# Shaping a nanobody against a Marinobacter ACT domain protein

The target, an ACT domain-containing protein from an unclassified Marinobacter: MSQPTAQEYQIDCQMTSEPAALERLCQVVRVRGFEVTDVNASLRDQQWRIALTVRGSRSVEMLRKQLEKLHTVERVIADAALRVTQRSA

The starting binder, a nanobody (VHH): QVQLQESGGGSVQAGGSLTLSCAASGYTSSILFTGWFRQAPGKENEGVAAILRSGGSTTYADSVKGRFTISRDNAKDTVYLRMNSLKPEDTAIYYCASLTTDRRTRPLDLYWGQGTQVTVSS

Predicted structure:
Amino acid sequence: MSQPTAQEYQIDCQMTSEPAALERLCQVVRVRGFEVTDVNASLRDQQWRIALTVRGSRSVEMLRKQLEKLHTVERVIADAALRVTQRSA
Amino acid sequence: QVQLQESGGGSVQAGGSLTLSCAASGYTSSILFTGWFRQAPGKENEGVAAILRSGGSTTYADSVKGRFTISRDNAKDTVYLRMNSLKPEDTAIYYCASLTTDRRTRPLDLYWGQGTQVTVSS
Repeated sequence: MSQPTAQEYQIDCQMTSEPAALERLCQVVRVRGFEVTDVNASLRDQQWRIALTVRGSRSVEMLRKQLEKLHTVERVIADAALRVTQRSA
Repeated sequence: QVQLQESGGGSVQAGGSLTLSCAASGYTSSILFTGWFRQAPGKENEGVAAILRSGGSTTYADSVKGRFTISRDNAKDTVYLRMNSLKPEDTAIYYCASLTTDRRTRPLDLYWGQGTQVTVSS
């Protein structure tokens, strides 16, 4: 009857600015079932703030938990709801 | 799938300027953003600046704001880091890296250049 419906999520990661942090992020995101449709990044206080927009039908909470386990990551937020107000570029 | 080559490093006196280039080849349409990192002797690697493919937004480390400018020439698949008002503490090996996606098989990947030395003498 029902098939999983693809949804958009925003994944916000705060992590150390060292190269290994980005490499580990990439390794974890390779979890299949999500497309990365947008990336925002900023540097603040020697940290990367990486915001991924992902689309998929698999568990975003499992992805969030895997990202949160990285020693280079301080904080991960996943927002499962579509936002009415769009971010400005 | 993507290869990056830095160029433009060298030696300058404090207050001088250099422009680094990061030329990309291969499947360059997969690049989502390109950033510069640096490693000074005895220090941790740190992010310096990045430019997003979409929208062209830029971001900078606090230590370089107002002195460094990142830009992109899409026709040449090349990202530039223009460094003005250089200080001895900017001495480092500078690396570019690109965050990529292949929506079909690899949702996120990271590719590195080989690095270029910048030396600023007082």

The site spans a target helix carrying Pro19, Leu22, Glu23, Cys26 and Arg30, a stretch of strand from Glu35 to Leu43, and the further strand residues Trp48 and Leu52. The binder meets it with its framework and its loops CDR1, CDR2 and CDR3. Numbering is sequential along each chain and follows no antibody scheme.

Every structure and outcome here is computed from a model, so each is plausible but has not been measured. Each variant is built on, and compared with, the best design so far, called the reference.

## The strand face and the neighbouring helix

What does L52I do in the binder's CDR2?

Result: Predicted affinity rises, and this variant becomes the reference. Like the leucine, binder Ile52 rests against target Asn40. Meanwhile binder Phe33 moves from target Val39 to Ala41 and Trp48. Isoleucine branches closer to the backbone, which may let neighbouring side chains settle differently on the strands.

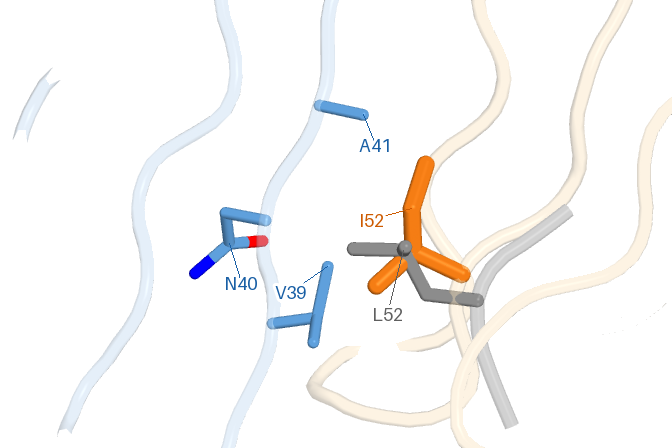
L52I beside target Val39, Asn40 and Ala41, with the old side chain in gray, the new one in orange and target residues in blue. In every panel, a dashed line is a polar contact in that particular model; some don't hold up in repeat predictions, and the text doesn't count them.

How does T59Q + L108M, spanning CDR2 and CDR3, fare?

Result: The variant is expected to be a much weaker binder. Binder Thr59 touches target Ser42 and hydrogen-bonds to the backbone of target Leu43; glutamine touches target Ala41 and Ser42 but lacks that bond. Binder Met108 keeps most of the leucine's contacts but loses target Leu52. Either loss could matter.

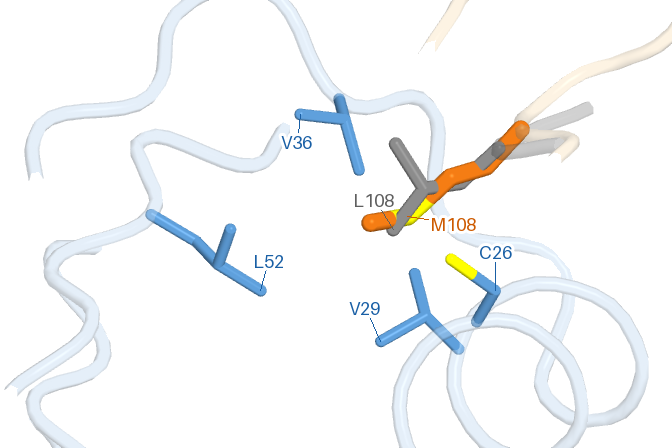
L108M among target Cys26, Val29, Val36 and Leu52.

What about T59F + L99M, in the same loops?

Result: Predicted affinity falls sharply. The model cannot place this variant reliably, so its contacts are unknown. Phenylalanine has no hydroxyl to bond with the backbone of target Leu43, though its effect cannot be separated from replacing binder Leu99, which grazes target Cys26 and Val39.

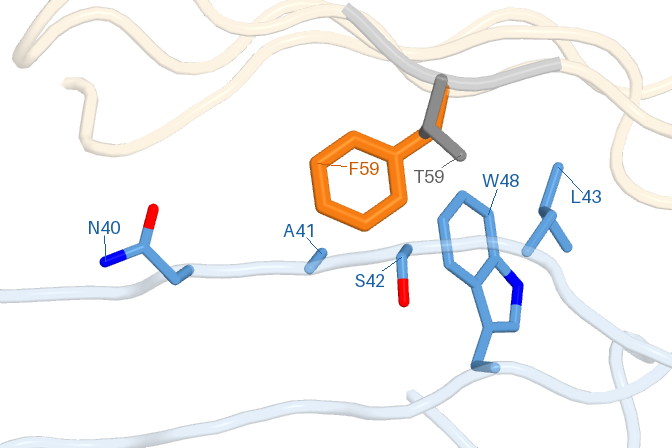
T59F laid onto the reference's pose, near target Asn40 to Leu43 and Trp48.

What follows from D109Y in CDR3?

Result: The replacement is predicted to be tolerated, with no clear gain, and the reference stays. Binder Asp109 forms a salt bridge with target Arg30, whereas tyrosine lies against that arginine. Aromatic packing may compensate for the lost charge pair. Binder Phe33 also shifts from target Ala41 and Trp48 back to Val39.

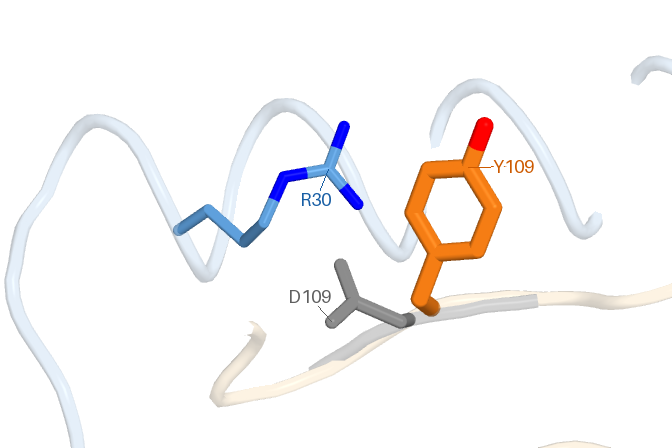
D109Y next to target Arg30.

How does the interface respond to S54F in CDR2?

Result: A weaker binder is expected. Binder Ser54 hydrogen-bonds to target Asp38, while phenylalanine only brushes target Thr37 and Asp38. A nonpolar ring seems a poor substitute for a hydroxyl beside a carboxylate.

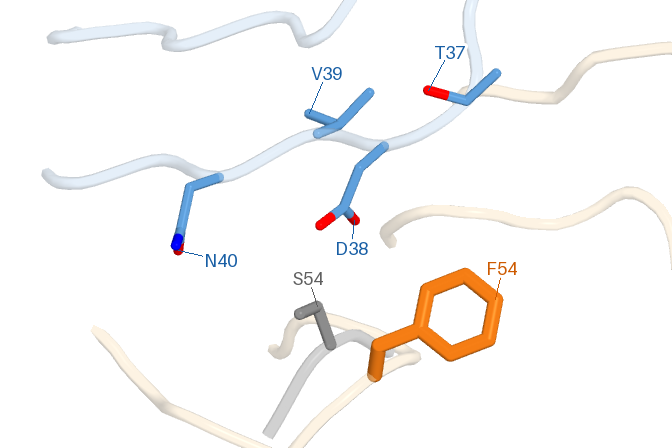
S54F beside target Thr37, Asp38, Val39 and Asn40.

What happens with F33Q + P107F, in CDR1 and CDR3?

Result: The pair is predicted to be very damaging, and no dependable binding arrangement emerges. In the reference, binder Phe33 sits on target Ala41 and Trp48, and binder Pro107 on target Arg30. A polar amide may suit that nonpolar patch badly, or exchanging proline for a bulky ring may disturb CDR3.

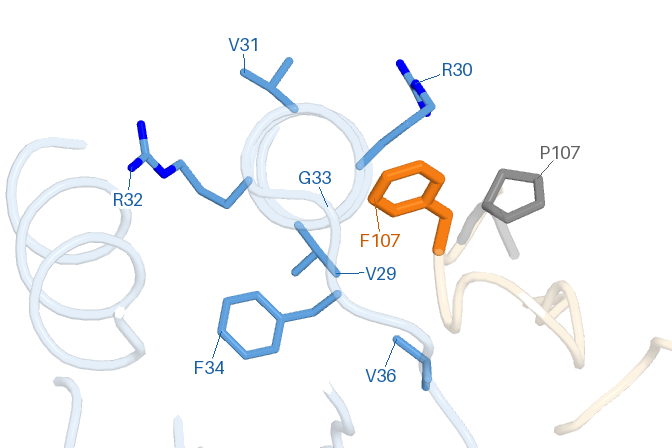
P107F laid onto the reference's pose, near target Val29 to Phe34 and Val36.

Where does A50L + S54K + S57H + T59Y, all within CDR2, lead?

Result: Predicted affinity falls steeply. Binder Leu50 adds target Ala41 to the alanine's contact with target Trp48. However, binder Lys54 and His57 find no stable partner, giving up the hydrogen bond to target Asp38 and a light touch on Asn40. Binder Tyr59 meets target Ala41 and Ser42 without bonding to Leu43. The added packing may not repay the lost polar contacts.

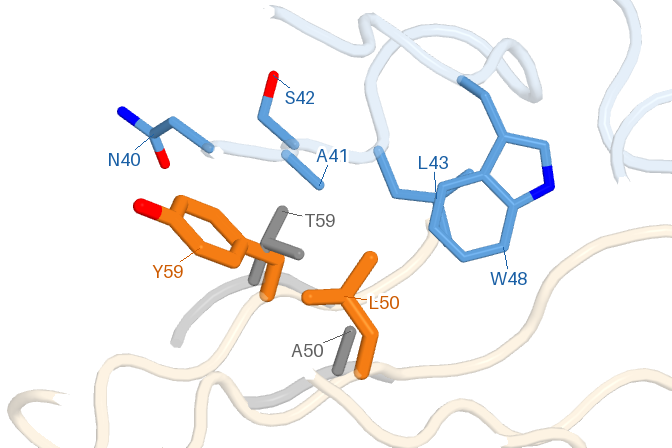
T59Y and A50L against target Asn40 to Leu43 and Trp48.

## Between target Leu22 and Trp48

What does L99F + P107R do in CDR3?

Result: The variant is expected to be a stronger binder, and both replacements join Ile52 in the reference. Binder Phe99 reaches target Leu22, where leucine only skimmed target Cys26 and Val39. Binder Arg107 keeps the proline's contact with target Arg30 and adds target Gly33.

Elsewhere, binder Arg106 gains a hydrogen bond between its backbone and that of target Val36, binder Leu110 meets target Cys26, and binder Phe33 regains target Val39. The loop appears to seat more closely, but neither replacement can be credited alone.

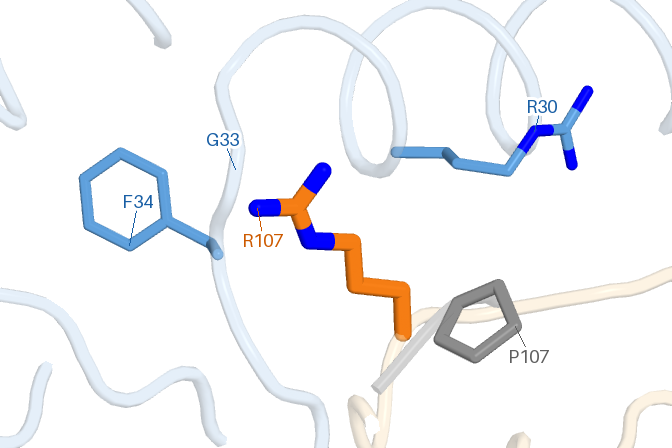
P107R beside target Arg30, Gly33 and Phe34.

How does F33M in CDR1 compare?

Result: Predicted affinity is essentially unchanged, so the reference keeps Phe33. Methionine covers the same target residues, Val39, Ala41 and Trp48. This suggests that the patch needs nonpolar bulk but does not require a ring.

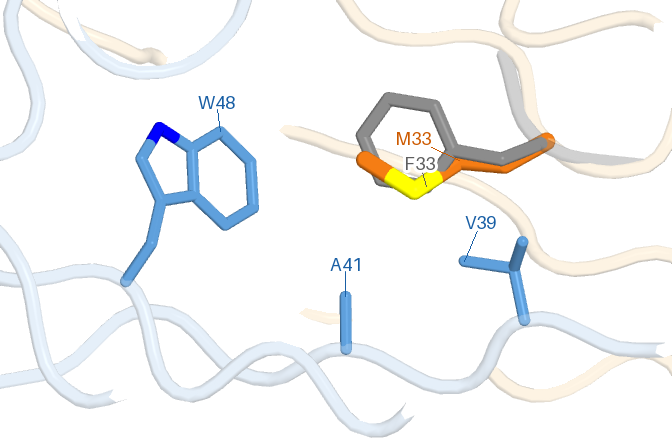
F33M against target Val39, Ala41 and Trp48.

## The strand from target Glu35 to Leu43

What comes of S57D + T59I + T101Q + R107Y, across CDR2 and CDR3?

Result: The combination is predicted to be severely damaging, and its placement on the target is uncertain. Binder Ile59 cannot make the threonine's side-chain hydrogen bond. The other replacements alter residues that touch target Asn40, Val36, Arg30 and Gly33, so no single cause can be identified.

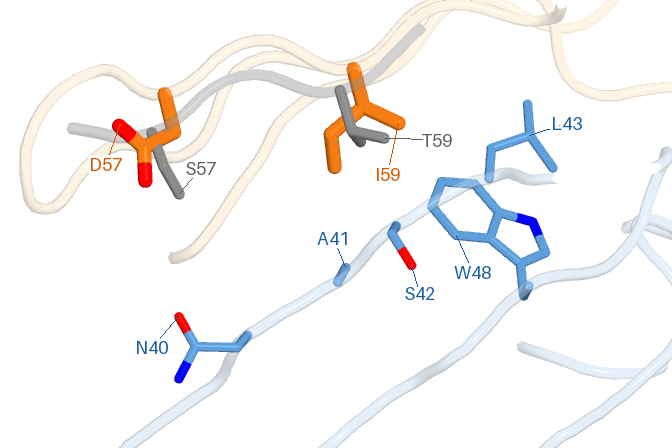
T59I and S57D near target Asn40 to Leu43 and Trp48.

And T59D + D109Y, again in CDR2 and CDR3?

Result: A far weaker binder is expected. Binder Asp59 keeps both the contact with target Ser42 and the bond to the Leu43 backbone, while binder Tyr109 trades the salt bridge for packing on target Arg30. Binder Phe99 and Leu108 gain contacts, and binder Leu110 loses target Cys26.

These contacts do not explain so large a drop. Since D109Y alone is tolerated on an earlier reference, suspicion falls on binder Asp59, whose charge may be costly to shield from water.

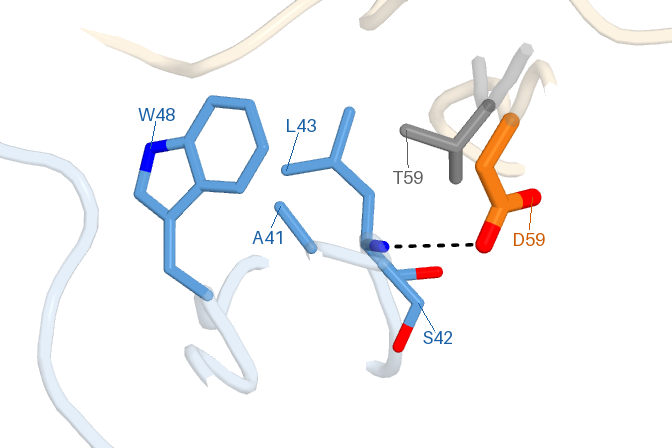
T59D beside target Ala41, Ser42, Leu43 and Trp48.

What is the effect of A50V + S57N + F99V + R106F in these loops?

Result: Predicted affinity falls a long way. Binder Val50 extends from target Trp48 to Ala41 and Leu43, but binder Asn57 and Val99 make no lasting contact. Binder Phe106 still lies on target Glu35, yet lacks the backbone bond to target Val36. Binder Thr101, Arg107 and Leu110 also lose contacts, suggesting that CDR3 loosens broadly.

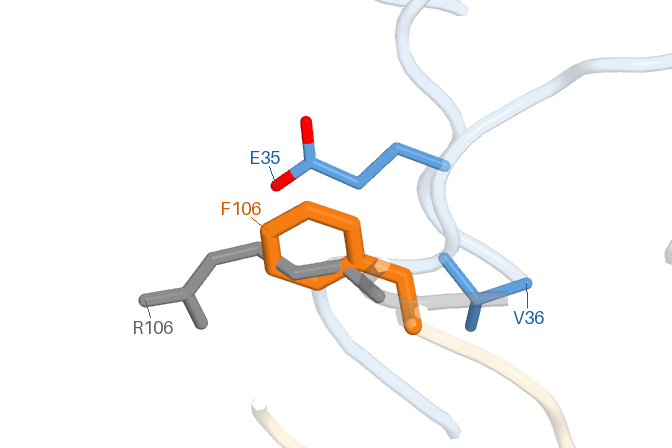
R106F next to target Glu35 and Val36.

## Around target Val36 and Val39

How does L32F + I52F + F99L + R107A, involving every CDR, turn out?

Result: The set is predicted to be strongly damaging. Binder Phe32 spreads from target Val39 across Val36, Thr37 and Asp38, and binder Phe52 keeps target Asn40 and Ala41. Binder Leu99 exchanges target Leu22 for Val39, while binder Ala107 loses target Gly33. The new rings may crowd the strand, or the arginine may be missed; a wider footprint does not guarantee a better fit.

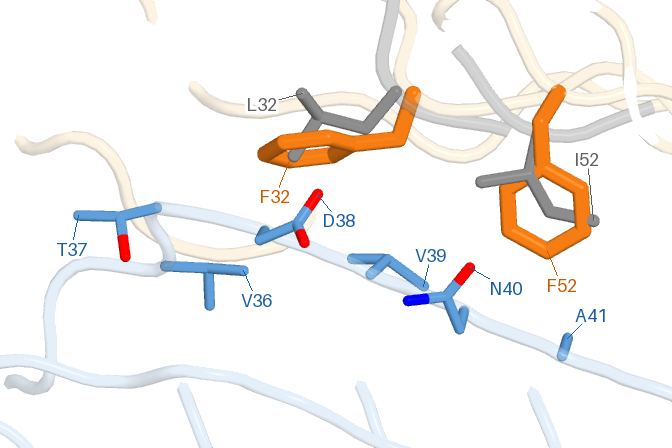
L32F and I52F along target Val36 to Ala41.

What does L32M + S57N + F99W + R107K, also spread over every CDR, produce?

Result: This variant is expected to bind much more weakly, and the model settles on no trustworthy complex. Tryptophan may be too large for the space binder Phe99 fills beside target Leu22. That remains a guess, since the other replacements alter residues facing target Val39, Asn40, Arg30 and Gly33.

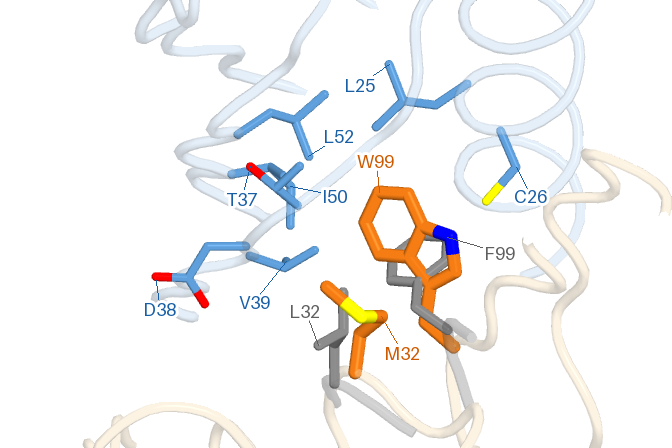
F99W and L32M near target Leu25, Cys26, Thr37 to Val39, Ile50 and Leu52.

What happens with T101S in CDR3?

Result: Predicted affinity falls. Binder Thr101 nestles against target Val36; serine, lacking the methyl group, hydrogen-bonds to that residue's backbone instead. Binder Arg107 leaves target Gly33 and brings its charge near the similarly charged target Arg30. The methyl's packing seems worth more than the new bond, perhaps because it helps position the loop.

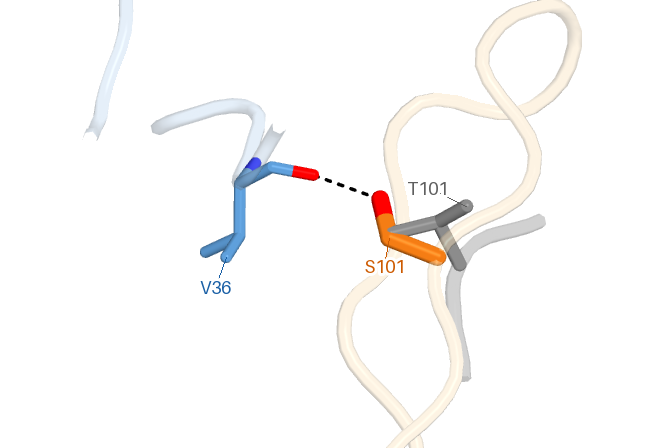
T101S beside target Val36.

How does S30G + F33M + F99L + D109Y, in CDR1 and CDR3, fare?

Result: The combination is predicted to be advantageous and becomes the reference. Binder position 30 has no stable target contact as either serine or glycine, and binder Met33 keeps target Val39, Ala41 and Trp48. Binder Leu99 gives up target Leu22 for light contact with Cys26 and Val39, binder Tyr109 lies on target Arg30 in place of the salt bridge, and binder Leu110 loses target Cys26.

The contacts offer no clear reason for the gain. F33M and D109Y each change little alone; glycine might let CDR1 relax, but no variant tests it separately.

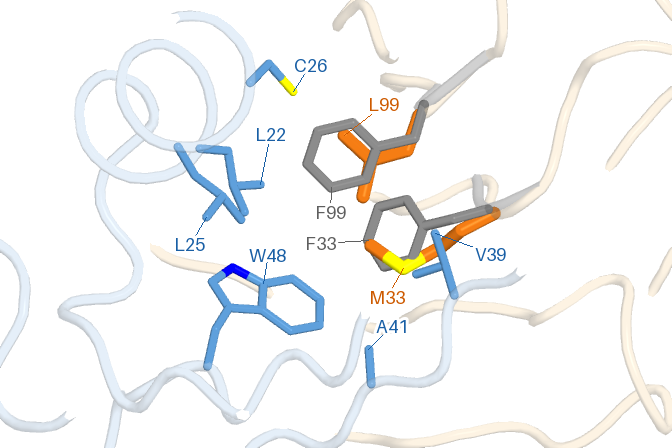
F33M and F99L among target Leu22, Leu25, Cys26, Val39, Ala41 and Trp48.

## The whole interface

That last variant is the best overall, and is expected to be a much stronger binder than the start. It carries S30G + F33M + L52I + P107R + D109Y, with position 99 back at its original leucine.

Its sequence: QVQLQESGGGSVQAGGSLTLSCAASGYTSGILMTGWFRQAPGKENEGVAAIIRSGGSTTYADSVKGRFTISRDNAKDTVYLRMNSLKPEDTAIYYCASLTTDRRTRRLYLYWGQGTQVTVSS

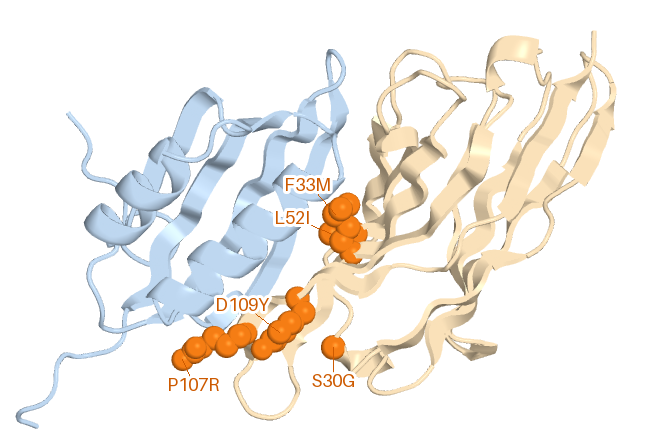
The final complex, with the target in pale blue, the binder in pale orange and side chains that differ from the start as orange spheres.

On the target's strands, the predictions favor moderately sized nonpolar side chains alongside small hydroxyl groups. Binder Leu32 and either Met33 or Phe33 cover target Val39, with position 33 extending to target Ala41 and Trp48. Isoleucine is preferred to leucine at binder position 52, serine to phenylalanine at 54, and threonine to serine at 101. Binder Thr59, bonded to the backbone of target Leu43, looks worth keeping: every variant replacing it fares far worse, although none changes it alone.

Along the target's helix, the favored design keeps binder Leu108 and Leu110, plus the untested framework residues Phe37 and Trp112. Binder Arg106 pairs with target Glu35 and the Val36 backbone, while binder Arg107 reaches target Arg30 and Gly33. Binder position 109 accepts aspartate or tyrosine, and position 99 accepts leucine or phenylalanine, depending on its companions.

The predictions argue against loading CDR2 with bulky or charged side chains, and against combinations that loosen CDR3 from target Val36. They favor preserving close packing and existing backbone hydrogen bonds over simply touching more of the target.